# Side-chain swaps in a nanobody against 4-carboxymuconolactone decarboxylase

The target, bacterial 4-carboxymuconolactone decarboxylase: MSDEQFDKGLAMRKQVMGEDFVERAYAGVTDFTAPLQHHITRNAWGEVWQRPGLDLKTRSLVTVAMLTALGKQNELKGHLRGALNNGATLQEIQEVLLHATIYCGVPAAVEAFRSAAEVLPQTET

The starting binder, a 115-residue nanobody: QLQLVESGGGLVQAGGSMRLSCAASRNISFFLMGWHRQAPGKQRELVAKIYVGAPNYADSVKGRFTISRDNTKNTVYLQMNSLKVEDTAVYYCAAIDGRTAERYWGQGTQVTVSS

Backbone model:
């Protein structure tokens, strides 16, 4: 049985998060988590991310801010890469994390900067 | 509601190869598909699974077995290479509907690996 919203969601997830990311996320799917992944693919990626009211770059930057506030570092790492995929610059991501120091608290933002250092193409010697 | 029929089993010498097929009665593109096996006197164990295009394998078969699917034929495959006597078991196809969490099983196909 085909599901157009699921198919659109899968395509959007790959575009934003990358094919390697999606493959890893789906490789971990179990009997218990299959309904969760079906729900996420259809409703986050097949509905909300399809809405034209914000462009994909803006949606990614907003998502980074929300995950920073929630302290969800595993999800944040994926969306930091997704923000670059969607055309955000390292400077724009830095500004979002700096903004978070005021509205989410310095410790949450420091943790987010550590996650960014782990997954973004930064060269520091 | 969903019927699964395994085929391709039989007798094979150690070191050989075999491909199992699982034909589904309906579209399975959004199902978590898998192969399980049950050796004599042992409990059924997961061998491989695939969600969309993303496979995962039990450690005992990694590098030797490959799960794949052809959604246009509603079929899942298990390519088994470098077979060992320990791989002897009844192999079952399994499906989980990602929407409902309903689980379906096939009837199984015997794989026997002789030395």
């Amino acid at each position: 049985m085909s599901d157009e919203q699921f198919d659109k969601g899968l395509a959007m997830r790959k575009q934003v998060m990358g094919e390697d990311f999606v493959e890893r996320a789906y490789a971990g799917v179990t009997d218990f988590t299959a309904p969760l992944q079906h729900h996420i693919t259809r409703n986050a990626w097949g509905e909300v991310w399809q809405r034209p009211g914000l462009d994909l770059k803006t949606r990614s930057l907003v998502t980074v801010a929300m995950l920073t506030a929630l302290g969800k570092q595993n999800e944040l790492k994926g969306h930091l890469r997704g923000a670059l995929n969607n055309g955000a610059t390292l400077q724009e991501i830095q500004e979002v994390l700096l903004h978070a120091t005021i509205y989410c608290g310095v410790p949450a933002a420091v943790e987010a900067f550590r996650s960014a250092a782990e997954v973004l193409p930064q060269t520091e010697t | 509601q969903l019927q699964l029929v395994e085929s391709g089993g039989g007798l094979v010498q150690a070191g050989g190869s075999m491909r199992l097929s699982c034909a589904a009665s309906r579209n399975i593109s959004f199902f978590l598909m898998g192969w399980h096996r049950q050796a004599p006197g042992k409990q059924r164990e997961l061998v491989a699974k695939i969600y969309v295009g993303a496979p995962n394998y039990a450690d005992s078969v990694k590098g030797r077995f490959t799960i794949s699917r052809d959604n246009t034929k509603n079929t899942v495959y298990l390519q088994m290479n470098s077979l060992k006597v320990e791989d002897t078991a009844v192999y079952y196809c399994a499906a989980i509907d990602g929407r409902t969490a309903e689980r379906y099983w096939g009837q199984g196909t015997q794989v026997t690996v002789s030395s």

The site spans helices and loops near the target's N terminus, including aromatic Phe6 and Tyr26 and a loop from Val29 to Asp31. Numbering runs sequentially along each chain, without an antibody scheme. Every structure and outcome here reflects a computer model's view of the interface, not an experiment.

Each variant is built on and compared with the current lead, initially the starting binder.

## Leu32→Pro

Leu32 in CDR1 rests against target Val29 and Thr30. Suppose it becomes proline. What happens to binding?

Prediction: It probably weakens greatly. The model cannot place the binder reliably. Proline lacks an amide hydrogen and restricts the backbone, so it may distort this segment.

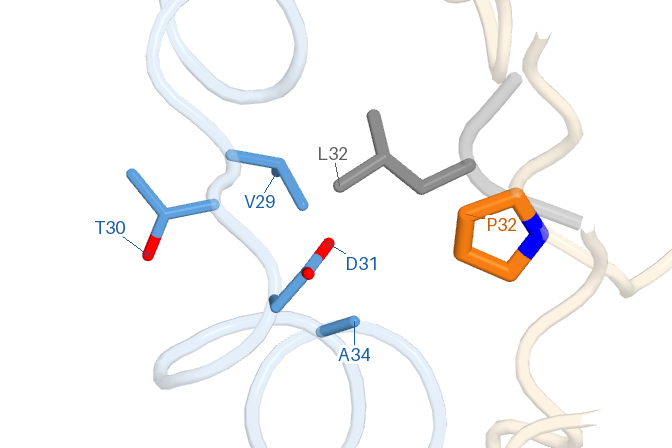
Leu32→Pro near target Val29 and Thr30, with the old side chain gray, the new one orange and target residues blue. These views use one predicted model apiece and draw its polar contacts as dashes; the text counts only contacts that most of the models share.

## Val52→Thr and Ala54→Met

In CDR2, Val52 contacts target Phe6 and Tyr26, while Ala54 meets target Tyr26 and Ala27. Statement: these swaps impair recognition. True?

Prediction: True, recognition is expected to suffer severely, and no dependable complex emerges. A hydroxyl among aromatic rings or crowding by methionine could be responsible.

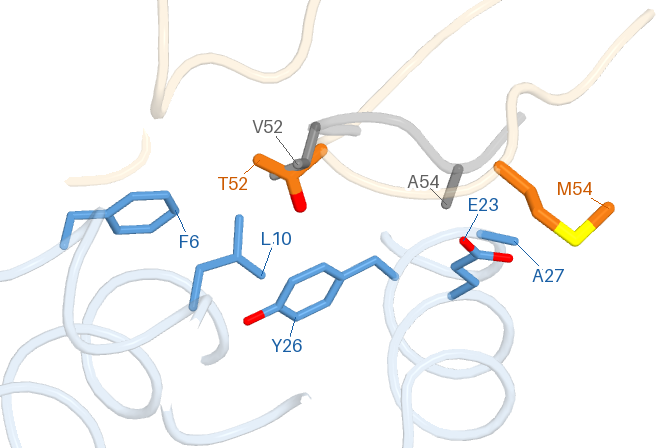
Val52→Thr and Ala54→Met beside target Phe6, Tyr26 and Ala27.

## Phe30→Asn and Gly98→Gln

Binder Phe30 lies against target Asp3 and Phe6; Gly98 in CDR3 grazes target Ala34, Pro35 and His38. Do these swaps disrupt association?

Prediction: Yes, modelled association is badly disrupted, leaving the binder's position uncertain. Lost packing and added bulk are both plausible causes.

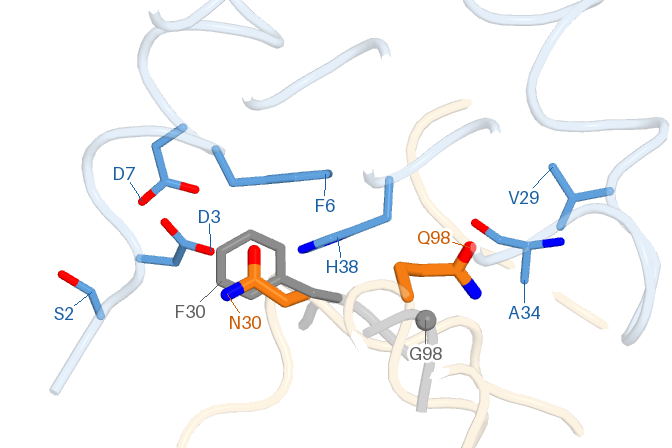
Phe30→Asn and Gly98→Gln with target Asp3, Phe6, Ala34 and His38.

## Ser29→Met

Ser29 in CDR1 has no consistent target contact. What happens to binding if methionine replaces it?

Prediction: Probably little changes. Methionine only brushes target Asp7, apparently too lightly to matter, and the swap is not kept.

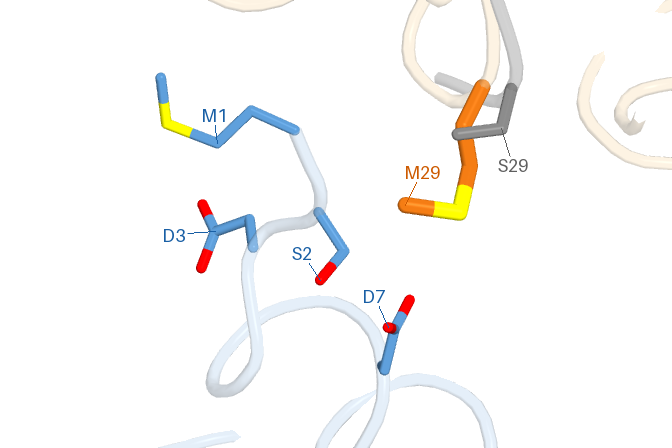
Ser29→Met near target Asp3 and Asp7.

## Phe30→His and Lys49→Trp

Binder Phe30 touches target Asp3 and Phe6, and Lys49 in CDR2 hydrogen-bonds to the backbone of target Val29. Is it true that these swaps impair recognition?

Prediction: True, recognition likely suffers, with no clear binding arrangement. Tryptophan may forfeit the hydrogen bond, though histidine could also contribute.

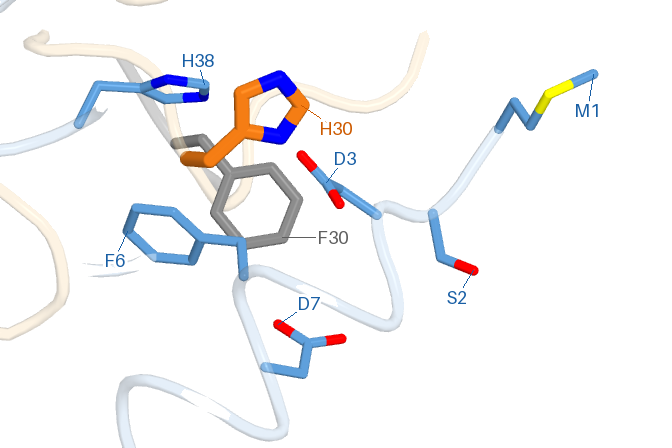
Phe30→His beside target Asp3, Phe6 and His38.

## Asn27→Ser and Gly98→Tyr

Asn27 in CDR1 meets target Met1, while binder Gly98 skims target Ala34, Pro35 and His38. Does this variant disrupt association?

Prediction: Yes, computed association falls sharply, and the binder finds no convincing placement. Both variants that enlarge Gly98 fare poorly, suggesting limited room, but each carries another swap.

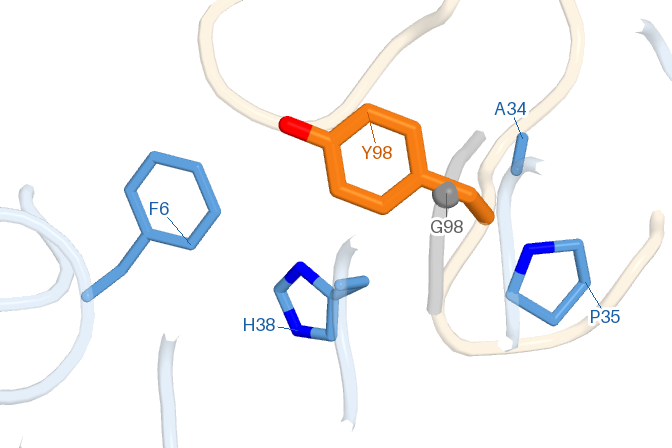
Gly98→Tyr near target Ala34, Pro35 and His38.

## Arg103→Val

Arg103 in CDR3 forms a salt bridge with target Asp31. Suppose valine takes its place. How does binding respond?

Prediction: It likely stays about the same. Valine makes no lasting contact, so the bridge seems dispensable, perhaps because water competes for both charges. The starting binder remains the current lead.

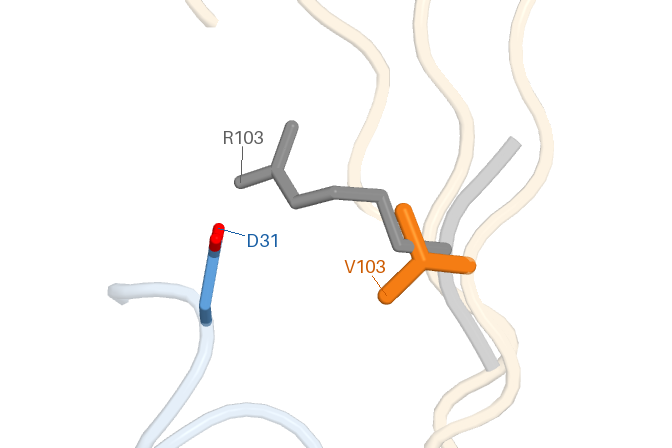
Arg103→Val with target Asp31.

## Gly53→Asp

Gly53 in CDR2 makes no regular contact with the target. Statement: aspartate here impairs recognition. True?

Prediction: Not true; recognition is expected to improve. Aspartate lightly touches target Lys14, and their opposite charges probably attract. This variant becomes the current lead.

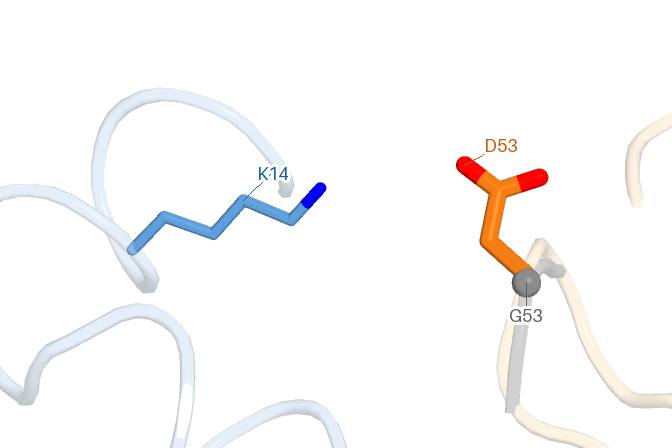
Gly53→Asp with target Lys14.

## Ala101→Phe

Ala101 in CDR3 just reaches target Pro35. Does phenylalanine here disrupt association?

Prediction: Yes, association likely weakens. The complex is too uncertain to show why, although the ring may be too large for the space.

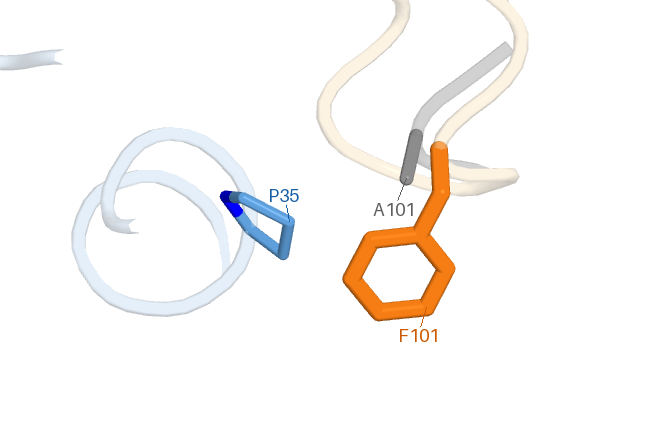
Ala101→Phe beside target Pro35.

## Asn56→Glu

Asn56 in CDR2 hydrogen-bonds to the backbone of target Ala27. Suppose it becomes glutamate. What happens to binding?

Prediction: It probably weakens. Glutamate merely grazes target Ala27 and Gly28. Unlike an amide, its carboxylate cannot donate a hydrogen bond, which may explain the loss.

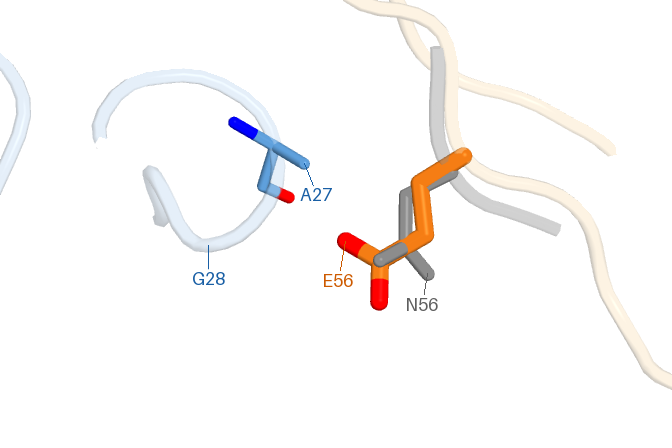
Asn56→Glu near target Ala27 and Gly28.

## Phe30→Thr and Arg103→Lys

In the current lead, Phe30 contacts target Asp3, Phe6 and His38, and binder Arg103 pairs with target Asp31. Is it true that these swaps impair recognition?

Prediction: Not true; modelled recognition improves, and both swaps carry forward. Threonine touches only target Phe6, while lysine preserves the salt bridge. The compact threonine may fit more comfortably, but this variant alone cannot assign credit.

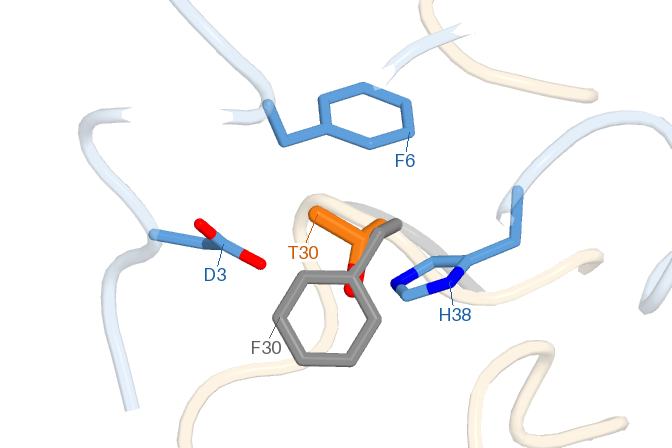
Phe30→Thr with target Asp3, Phe6 and His38.

## Tyr51→Val

Tyr51 in CDR2 nestles against target Tyr26, Val29 and Gln37 and hydrogen-bonds to the backbone of target His38. Does valine disrupt association?

Prediction: Yes, the expected disruption is severe, with no trustworthy bound arrangement. Valine lacks both the ring and the hydroxyl, so it presumably cannot span these residues.

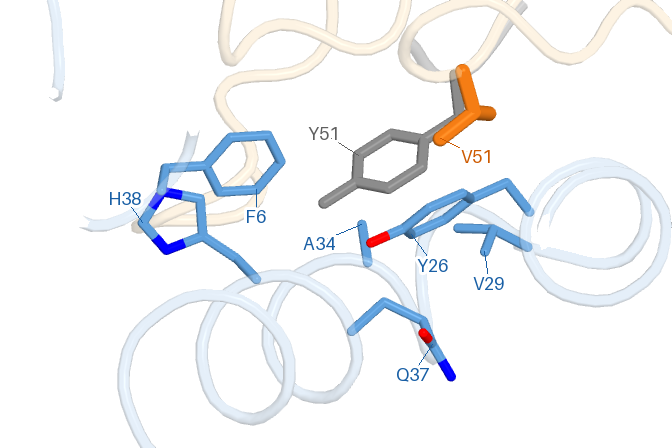
Tyr51→Val among target Tyr26, Val29, Gln37 and His38.

## Ile96→Phe

Ile96 in CDR3 sits against target Asp31. What happens to binding if phenylalanine is introduced?

Prediction: It likely improves. The ring keeps that contact and extends to target Ala34 and Pro35, while binder Leu32 loses a contact with Ala34. The broader nonpolar packing seems to outweigh that loss, and the swap joins the current lead.

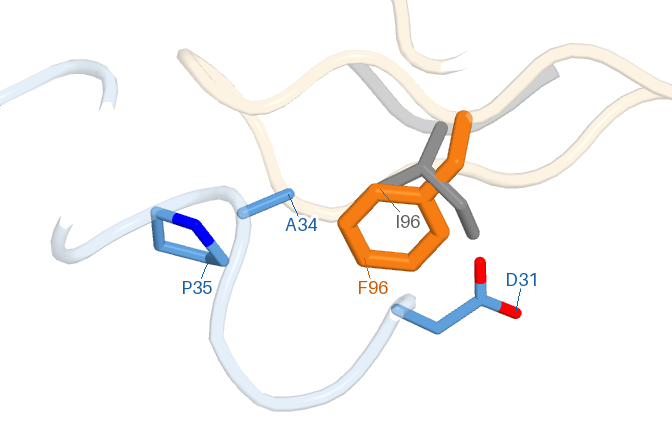
Ile96→Phe beside target Asp31, Ala34 and Pro35.

## Thr30→Ser

Binder Thr30 leans on target Phe6. Statement: serine here impairs recognition. True?

Prediction: True, computed recognition declines. Serine still meets Phe6, so the contacts do not explain the result. Threonine's methyl group may tighten the fit or steady the loop.

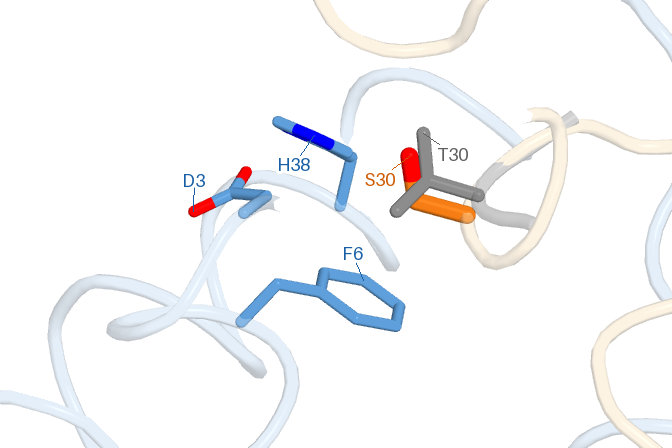
Thr30→Ser with target Asp3, Phe6 and His38.

## Leu32→Ser

Binder Leu32 covers target Val29 and Thr30. Does serine disrupt association?

Prediction: Yes, association is expected to weaken. Serine loses steady contact, and a new hydrogen bond from binder Lys49 to the backbone of target Ala27 does not compensate. Together with the proline result, this suggests leucine's nonpolar reach matters.

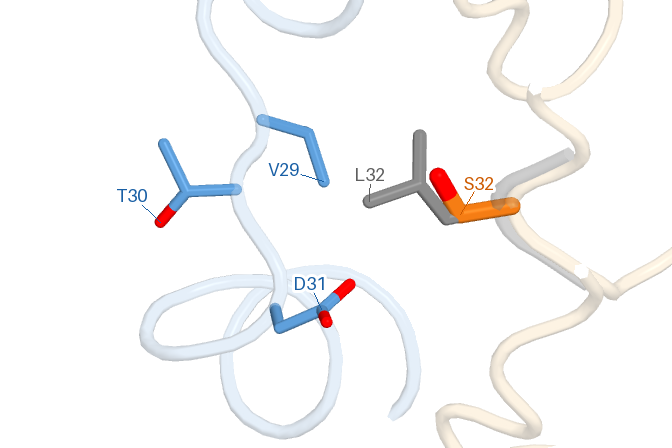
Leu32→Ser near target Val29, Thr30 and Asp31.

## Thr30→Phe

Binder Thr30 contacts only target Phe6. Suppose the original phenylalanine returns. What happens to binding?

Prediction: It probably weakens, even though the ring touches target Asp3 and His38 as well as Phe6. Binder Lys103 stays in place, so this comparison isolates a preference for threonine. The contacts do not explain it, though a bulky ring beside charged Asp3 may be awkward.

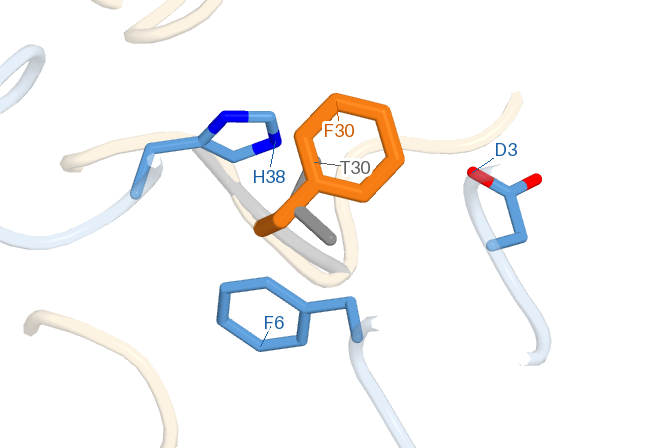
Thr30→Phe with target Asp3, Phe6 and His38.

## Gly53→Asp, Phe30→Thr, Arg103→Lys and Ile96→Phe together

The best variant overall carries these four swaps: QLQLVESGGGLVQAGGSMRLSCAASRNISTFLMGWHRQAPGKQRELVAKIYVDAPNYADSVKGRFTISRDNTKNTVYLQMNSLKVEDTAVYYCAAFDGRTAEKYWGQGTQVTVSS

It ranks far above the starting binder, and its interface is predicted with moderate confidence. In this complex, binder Asp53 forms a salt bridge with target Lys14.

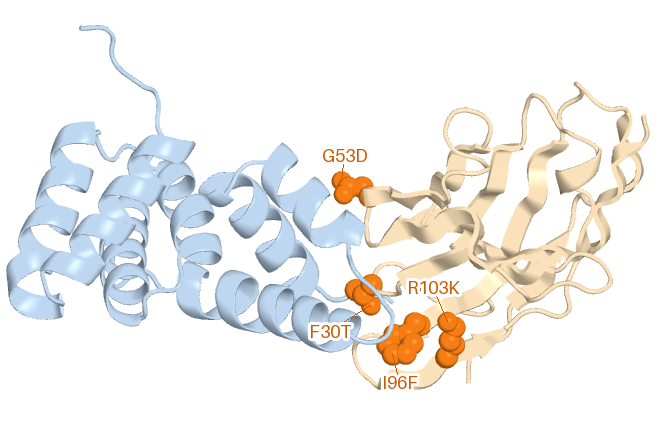
The whole final complex, with the target pale blue, the binder pale orange and side chains that differ from the start as orange spheres.

## What does this target want from a binder?

The predictions favor aromatic and nonpolar packing around the target's Val29–Asp31 loop. Binder Tyr51 spans target Tyr26, Val29 and Gln37, binder Leu32 covers the loop, and binder Phe96 reaches target Ala34 and Pro35.

Around that core, they favor a binder with compact, branched Thr30 against target Phe6, acidic Asp53 facing target Lys14, and Asn56 hydrogen-bonding to the target backbone. The salt bridge from binder position 103 appears optional. Keeping binder Lys49, Val52, Ala54 and Gly98 looks prudent, though that evidence comes only from paired swaps.

On the binder, the predictions argue against proline or serine at 32, valine at 51, glutamate at 56, a bulky ring at 101, and serine or phenylalanine at 30. Fit appears to matter more than how much of the target a side chain touches.